Q: The target is a GIY-YIG nuclease family protein from an unclassified Methyloligella, possibly just one domain of it: MSGGWVYVLTNKPNGILYTGVTADLSRRVWQHRSGLSAYFTKRYSLNRLVWCEFHESIEAAIQKERNMKHWPRTWKVRLVLAMNPDWDDLYETINQ

The starting binder is a nanobody, numbered sequentially along its chain: EVQLVESGGGLVQAGGSLRLSCVASGIDISLASMAWYRQPPGNERDWVATITVGLTIYADSVKGRFTVSRDNAKNTLYLQMNSLEPEDTATYYCWDITNDIWGQGTLVTVSS

The two are predicted to dock like this:
Amino acid sequence: MSGGWVYVLTNKPNGILYTGVTADLSRRVWQHRSGLSAYFTKRYSLNRLVWCEFHESIEAAIQKERNMKHWPRTWKVRLVLAMNPDWDDLYETINQ
Amino acid sequence: EVQLVESGGGLVQAGGSLRLSCVASGIDISLASMAWYRQPPGNERDWVATITVGLTIYADSVKGRFTVSRDNAKNTLYLQMNSLEPEDTATYYCWDITNDIWGQGTLVTVSS
Repeated sequence: MSGGWVYVLTNKPNGILYTGVTADLSRRVWQHRSGLSAYFTKRYSLNRLVWCEFHESIEAAIQKERNMKHWPRTWKVRLVLAMNPDWDDLYETINQ
Repeated sequence: EVQLVESGGGLVQAGGSLRLSCVASGIDISLASMAWYRQPPGNERDWVATITVGLTIYADSVKGRFTVSRDNAKNTLYLQMNSLEPEDTATYYCWDITNDIWGQGTLVTVSS
């Protein structure tokens, strides 16, 4: 059984939002922060992790990520604010 | 039906400690995204902390003094509050973020 993560990156509080999915959140976010990511996230320096959600199956995480990529920006901002109102970078917390 | 019941509030001297409980029913707290908020008298609710699978985050004003934890066997979320200050006086609420369900709150009063 393998789980998965849906996550949101930004460049700054209330900045550009990028939605992704991964089986290994720490490694994936590390790749973004190290410049080893897709051209879009590298181009806009999208390396601040501001929201994440664990799903017990990777298939569920993939479906959630697919749905979220079609959401209006305001719906994604609401998710971030509900979990992380100060827009803290969650990377340090997930690497403990 | 999701229900959240806070308890453990009371009067405490500055510098003291208190542990709040949030007993959940209708959800599995081990997988939930939960938050603690507080409402100081005459003010809006302020974020205190969030816990979800794999991470816990805190507002700067409580970092290092407050700790969130779960007891999965009791389906209970805790807020351990240490080094309390008068500014921590508030009604404390737990919130199930996913289902948008709030508890009724528990009052904490910190005297100087």

A: All structures and outcomes here are computed rather than measured, with each substitution's effect inferred from the predicted interface.

Q: Is the binder predicted to be weaker or stronger with Val53→Ile and Ala59→Ile?

A: Much weaker. In the starting design, our reference, CDR2 residue Val53 rests against the target's Trp5 and Phe54, while Ala59 only grazes its Asp86. The variant has no reliable placement on the target. Either larger side chain could crowd the interface, and both are dropped.

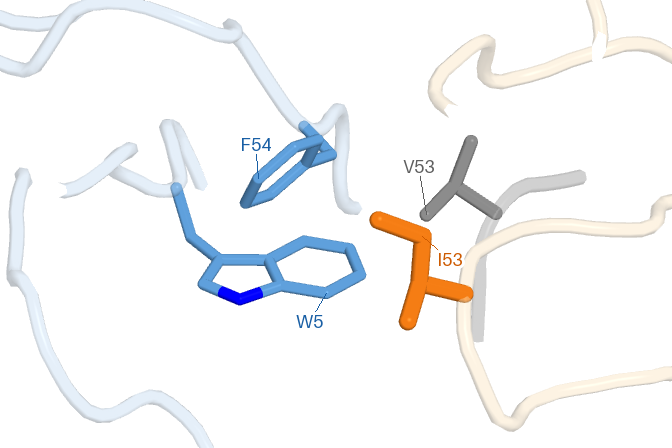
Val53→Ile beside the target's Trp5 and Phe54, with the old side chain gray, the new one orange and target residues blue. Throughout, dashed lines are the polar contacts of just the one model drawn; only those that persist from model to model count as bonds in the text.

Q: In which direction do Ile57→Val and Ile97→Val push predicted binding?

A: Sharply downward. Ile57 in CDR2 lies against the target's Asn84, Leu90 and Thr93, and Ile97 in CDR3 meets its Ala82. Each valine is one carbon smaller, which may loosen the packing, but no dependable complex emerges to show which matters. Both isoleucines stay.

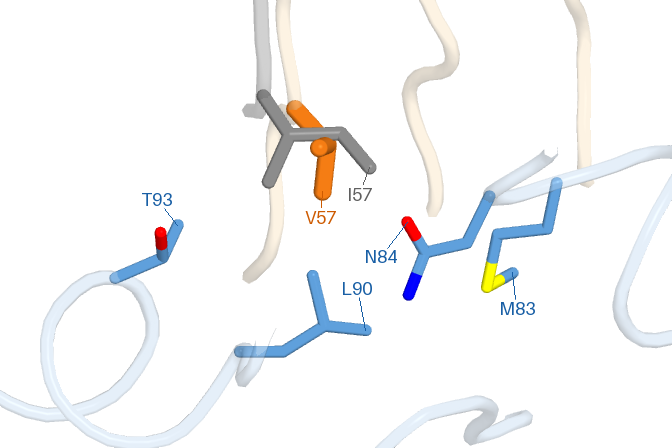
Ile57→Val with the target's Met83, Asn84, Leu90 and Thr93.

Q: Is the Thr50→Ile variant a weaker or stronger partner in the model?

A: Far weaker, it appears, with no clear binding position. Thr50 in CDR2 both presses against the target's Met83 and hydrogen-bonds to its backbone. Isoleucine keeps the branched shape but adds bulk and lacks the hydroxyl that probably makes that bond. Threonine is retained.

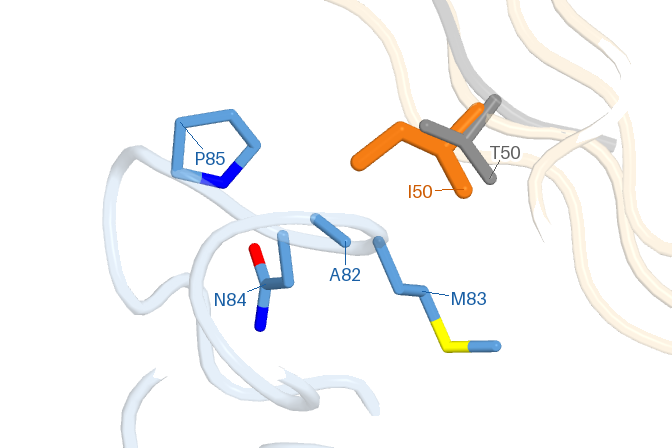
Thr50→Ile, overlaid on the reference pose, near target residues Ala82 through Pro85.

Q: Should we expect weaker or stronger binding with Ile97→His?

A: Much weaker. Isoleucine offers a nonpolar surface to the methyl group of the target's Ala82, and a flat, polar ring presumably suits that spot poorly. The model cannot place this variant with confidence, so the reference stands.

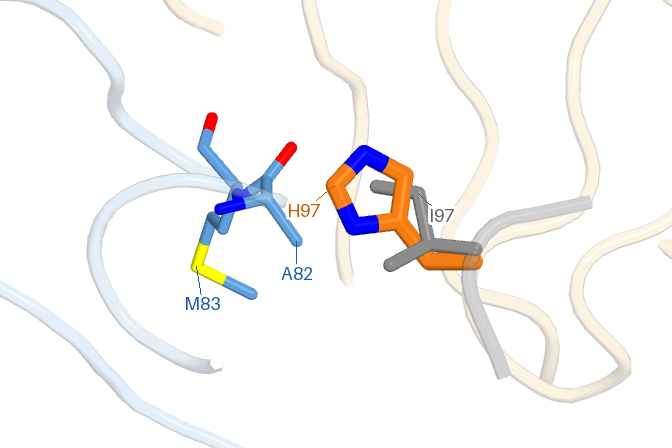
Ile97→His, superimposed on the reference pose, beside the target's Ala82 and Met83.

Q: Which way do Thr56→Lys and Tyr58→Gly move predicted binding?

A: Upward, and this becomes the reference. Both CDR2 positions are peripheral before and after, with 56 brushing the target's Thr93 and 58 its Asp88. Nearby, the binder's Leu55 gains contact with the target's Leu90. The loop may settle more snugly, though neither substitution can be credited separately.

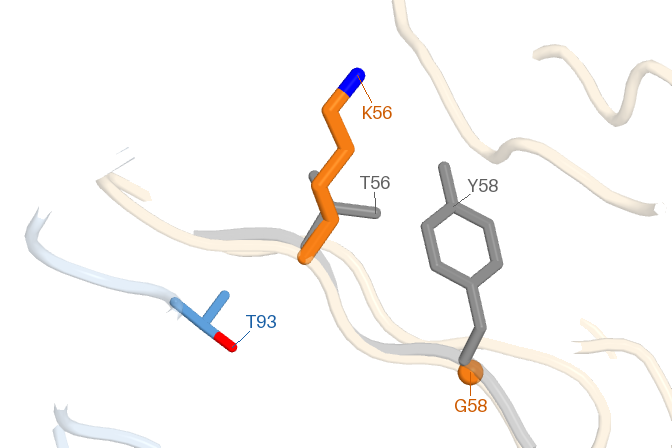
Thr56→Lys and Tyr58→Gly, with the target's Thr93.

Q: Does Ser33→Thr make a weaker or stronger predicted partner?

A: Far stronger, it appears. Serine at this CDR1 position hardly reaches the target's Met83, whereas threonine packs against it, plausibly through its extra methyl group. The binder's Leu31 also gains the target's Phe54, and framework Tyr37 hydrogen-bonds to the backbone of the target's Ala82. These gains seem to outweigh the binder's Thr52 losing Met83 and its Asp60 approaching the target's like-charged Asp86. Thr33 joins the reference.

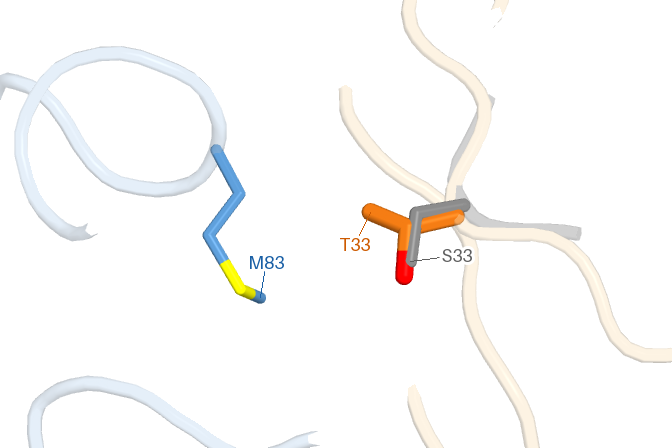
Ser33→Thr next to the target's Met83.

Q: Is binding modelled as weaker or stronger with Gly54→Glu and Ile97→Leu?

A: Much weaker. Gly54 in CDR2 skims the target's Thr93, Ile94 and Gln96, while Ile97 now covers both its Ala82 and Met83. Glutamate introduces bulk and charge, and leucine moves a branch point. Either could disturb the fit, but the predicted arrangement is too uncertain to tell. Neither is kept.

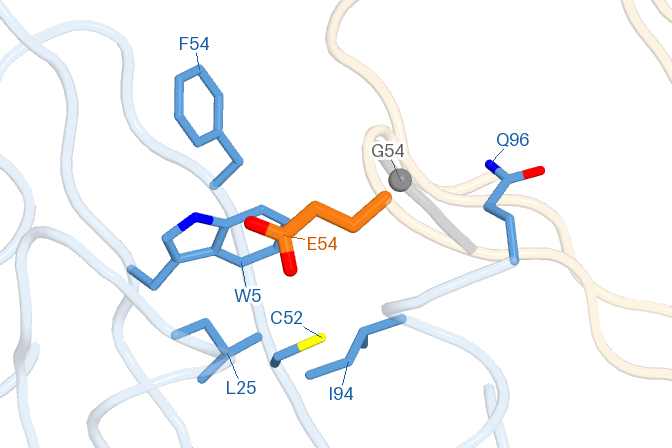
Gly54→Glu, overlaid on the reference pose, among the target's Trp5, Leu25, Cys52, Phe54, Ile94 and Gln96.

Q: Where do Thr50→Ser and Gly58→Lys send predicted binding?

A: Steeply downward, with no trustworthy pose, so the reference holds. Serine keeps a hydroxyl for the backbone of the target's Met83 but loses a methyl that may help the packing. Lysine might seem suited to the target's Asp88, which Gly58 grazes, yet the pair shows no benefit. Either substitution could be responsible.

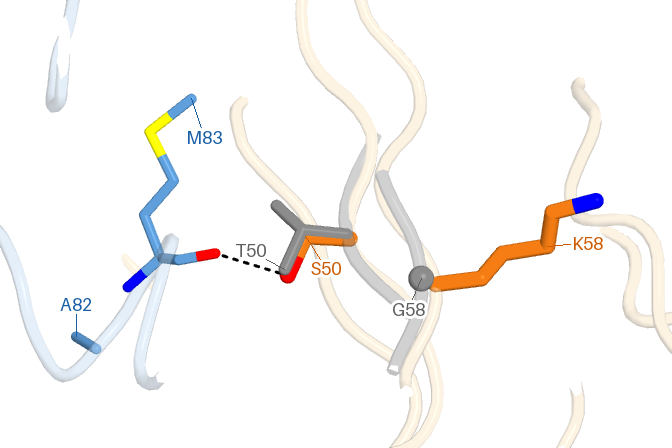
Thr50→Ser and Gly58→Lys, with the target's Ala82 and Met83.

Q: Is the variant with Leu55→Ala and Gly58→Phe a weaker or stronger partner in the prediction?

A: Far weaker, it appears, and it is set aside. Leu55 in CDR2 nestles against the target's Leu90, Thr93 and Ile94, a largely nonpolar patch that alanine is probably too short to cover. Phenylalanine also adds a ring at the interface's edge. The model finds no convincing complex, and the two effects cannot be separated.

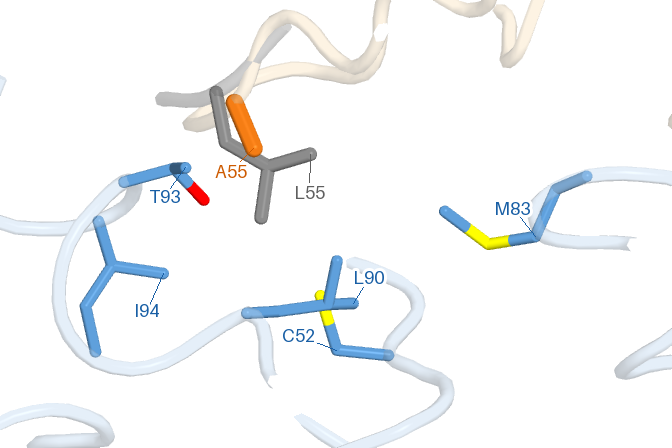
Leu55→Ala, superimposed on the reference pose, with the target's Cys52, Met83, Leu90, Thr93 and Ile94.

Q: Is the binder expected to be weaker or stronger with Lys56→Tyr?

A: Weaker. Both side chains make only glancing contact with the target's Thr93, so the contacts do not explain the drop. Lysine's positive charge might suit this acidic stretch of the target, but that is conjecture. Lys56 stays.

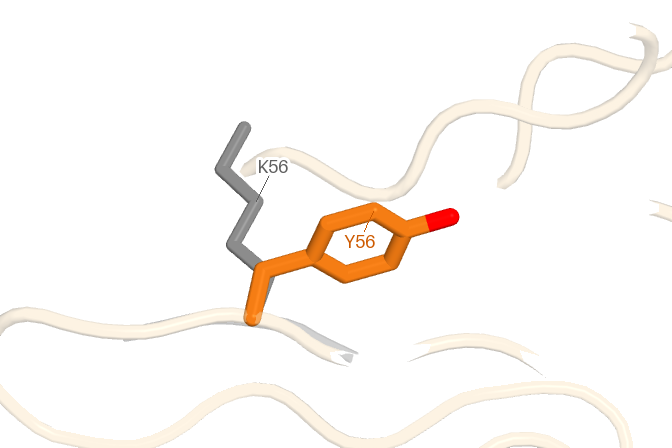
Lys56→Tyr, with no target residue near enough to be drawn.

Q: In which direction do Val53→Ile and Leu55→Met push predicted binding?

A: Far downward. Ile53 still meets the target's Trp5 and Phe54, and Met55 keeps Leu90, Thr93 and Ile94 while also reaching the target's Cys52. The contacts alone do not account for the loss. Both variants carrying Ile53 fare badly, which hints at tight space there, although it never appears alone. The reference is unchanged.

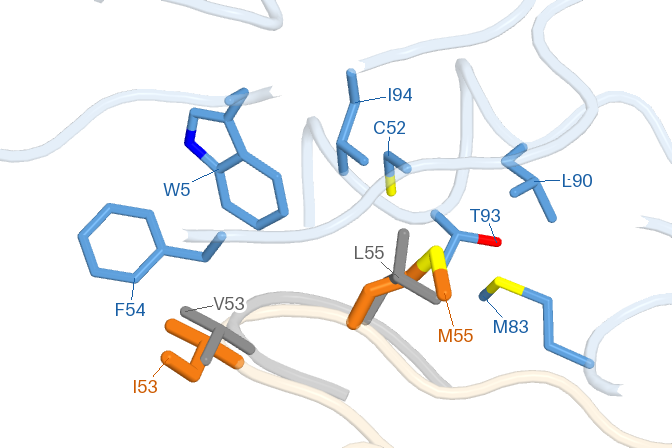
Leu55→Met and Val53→Ile among the target's Trp5, Cys52, Phe54, Leu90, Thr93 and Ile94.

Q: Is the Leu31→His variant a weaker or stronger partner in the model?

A: Apparently neither. Like leucine, histidine at this CDR1 position lies against the target's Phe54 and Glu56, and it adds a hydrogen bond to Glu56. That bond may only repay the cost of drawing polar groups out of water. Leu31 remains for the next step.

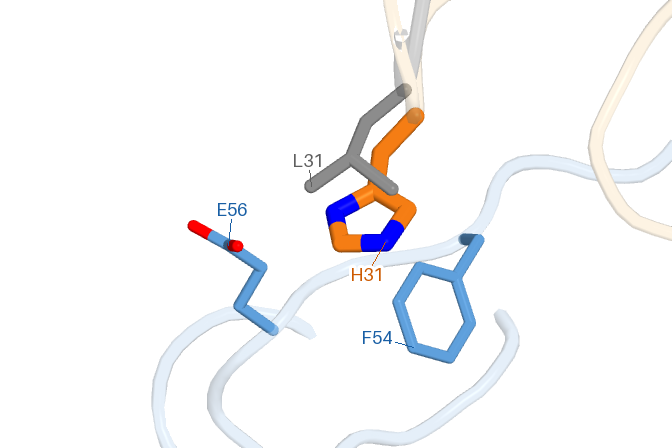
Leu31→His beside the target's Phe54 and Glu56.

Q: Is predicted binding weaker or stronger with Leu31→Tyr and Leu55→Ile?

A: Stronger, and both enter the reference. Tyr31 keeps the target's Phe54 and Glu56, perhaps offering them a broader surface. Ile55 holds on to the target's Leu90 and Ile94 but gives up Thr93. With no new partner for either residue, better shape matching is a possible explanation, and their separate shares are unknown.

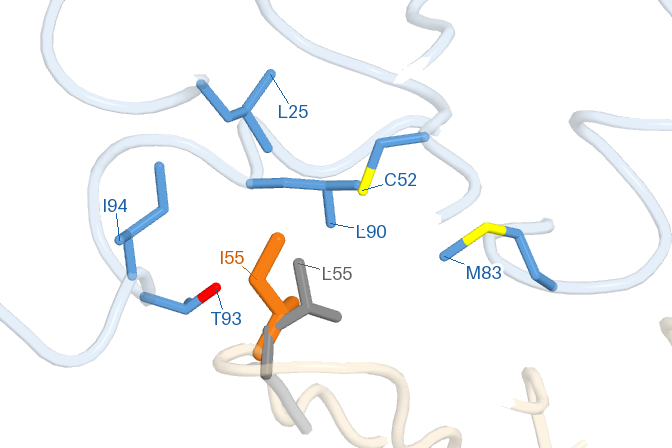
Leu55→Ile with the target's Leu25, Cys52, Met83, Leu90, Thr93 and Ile94.

Q: Which way does Thr50→Phe move predicted binding?

A: Sharply downward, leaving the binder without a well-defined position. Phenylalanine has no hydroxyl to offer the backbone of the target's Met83 and is probably too large for the space threonine fills. Thr50 is kept.

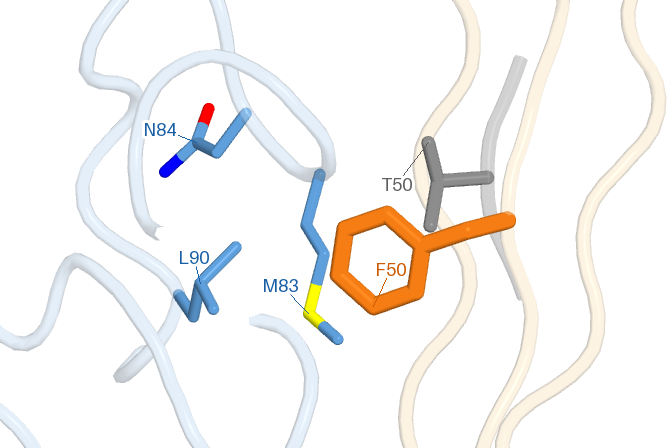
Thr50→Phe near the target's Met83, Asn84 and Leu90.

Q: Do Tyr31→Arg and Thr33→Ser make a weaker or stronger predicted partner?

A: Much weaker, it appears. Arg31 keeps tyrosine's contacts and forms a salt bridge with the target's Glu56. Ser33, however, loses its hold on the target's Met83, and a backbone-to-backbone hydrogen bond in the reference, from the binder's Gly54 to the target's Asn95, disappears. Given the earlier gain from Thr33 alone, its reversal is the likely cause, though arginine may contribute. Both are discarded.

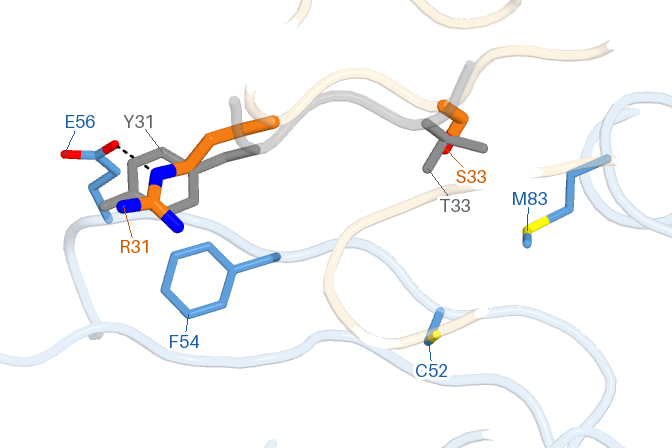
Tyr31→Arg and Thr33→Ser with the target's Cys52, Phe54, Glu56 and Met83.

Q: Should the binder be expected to be weaker or stronger with Gly54→Arg?

A: Weaker. Arginine leans on the target's Trp5 and hydrogen-bonds to its Ser26, but glycine's backbone bond to the target's Asn95 is gone. Having no side chain may let the loop approach closely, which would also fit the result with glutamate. Gly54 stays.

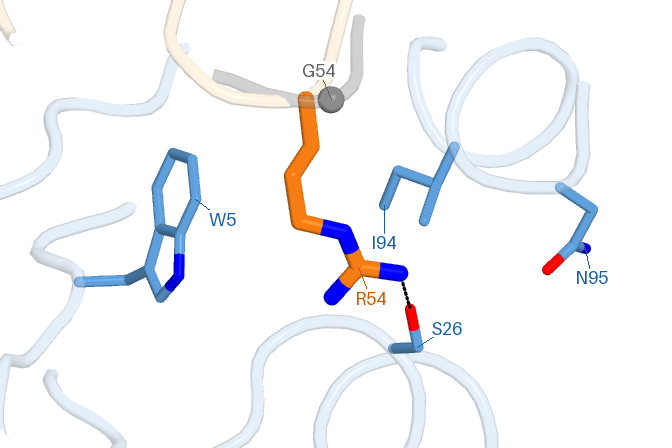
Gly54→Arg among the target's Trp5, Ser26, Ile94 and Asn95.

Q: In which direction do Tyr31→Arg and Thr50→Gln push predicted binding?

A: Far downward, with no credible pose, so neither is adopted. Arginine replaces the ring lying on the target's Phe54 and Glu56. Glutamine can hydrogen-bond, but may be too long to reproduce threonine's fit at the target's Met83. The other results at position 50 cast suspicion on glutamine without clearing arginine.

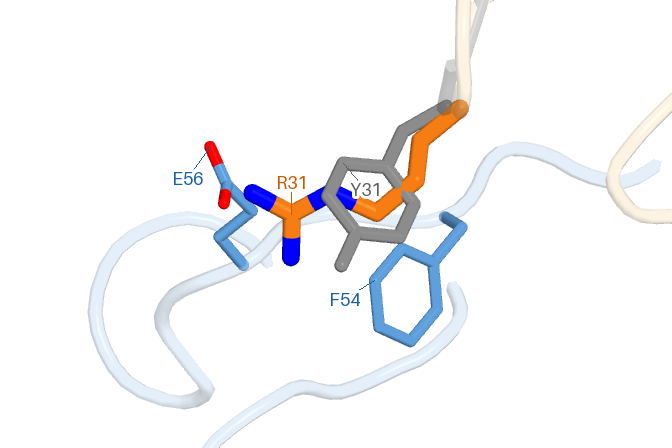
Tyr31→Arg, overlaid on the reference pose, beside the target's Phe54 and Glu56.

Q: Which design comes out best overall?

A: The one carrying Leu31→Tyr, Ser33→Thr, Leu55→Ile, Thr56→Lys and Tyr58→Gly. It is predicted to bind far better than the starting design, with a confidently modelled interface: EVQLVESGGGLVQAGGSLRLSCVASGIDISYATMAWYRQPPGNERDWVATITVGIKIGADSVKGRFTVSRDNAKNTLYLQMNSLEPEDTATYYCWDITNDIWGQGTLVTVSS

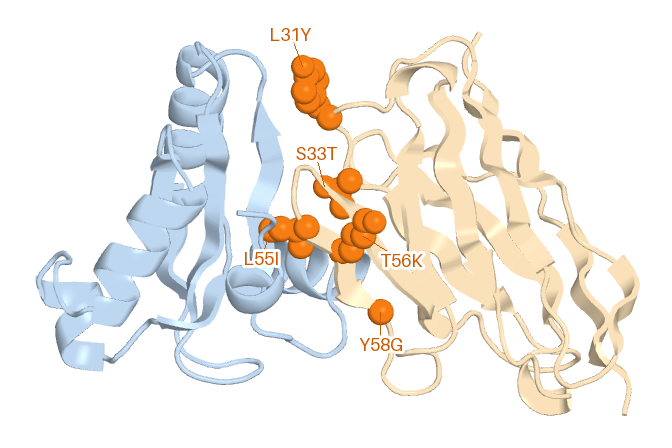
The final complex, with the target pale blue, the binder pale orange and side chains that differ from the start as orange spheres.

Q: What does this target want from a binder?

A: The predictions favor a close fit around the target's Ala82 and Met83. Small, branched threonines at binder positions 33 and 50 pack against Met83, Thr50 and Tyr37 hydrogen-bond to the target's backbone, and Trp95 and Ile97 supply nonpolar cover.

On either side, they favor aliphatic Ile55 and Ile57 at the target's Leu90 patch, compact Val53 against its Trp5 and Phe54, and Tyr31 over its Phe54 and Glu56, where leucine and histidine also serve. Glycine at binder position 54 appears to allow the backbone bond to the target's Asn95, and Lys56 with Gly58 is preferred at the rim. In the framework, Trp47 meets the target's Pro85 and Asp86, and Lys63 forms a salt bridge with its Asp88.

The predictions argue against replacing the binder's Thr50 or Ile97, shrinking Thr33, or putting a long charged side chain at 54, though several of those variants carry a second substitution. They also discourage giving up close packing or a backbone hydrogen bond for an extra polar side-chain contact.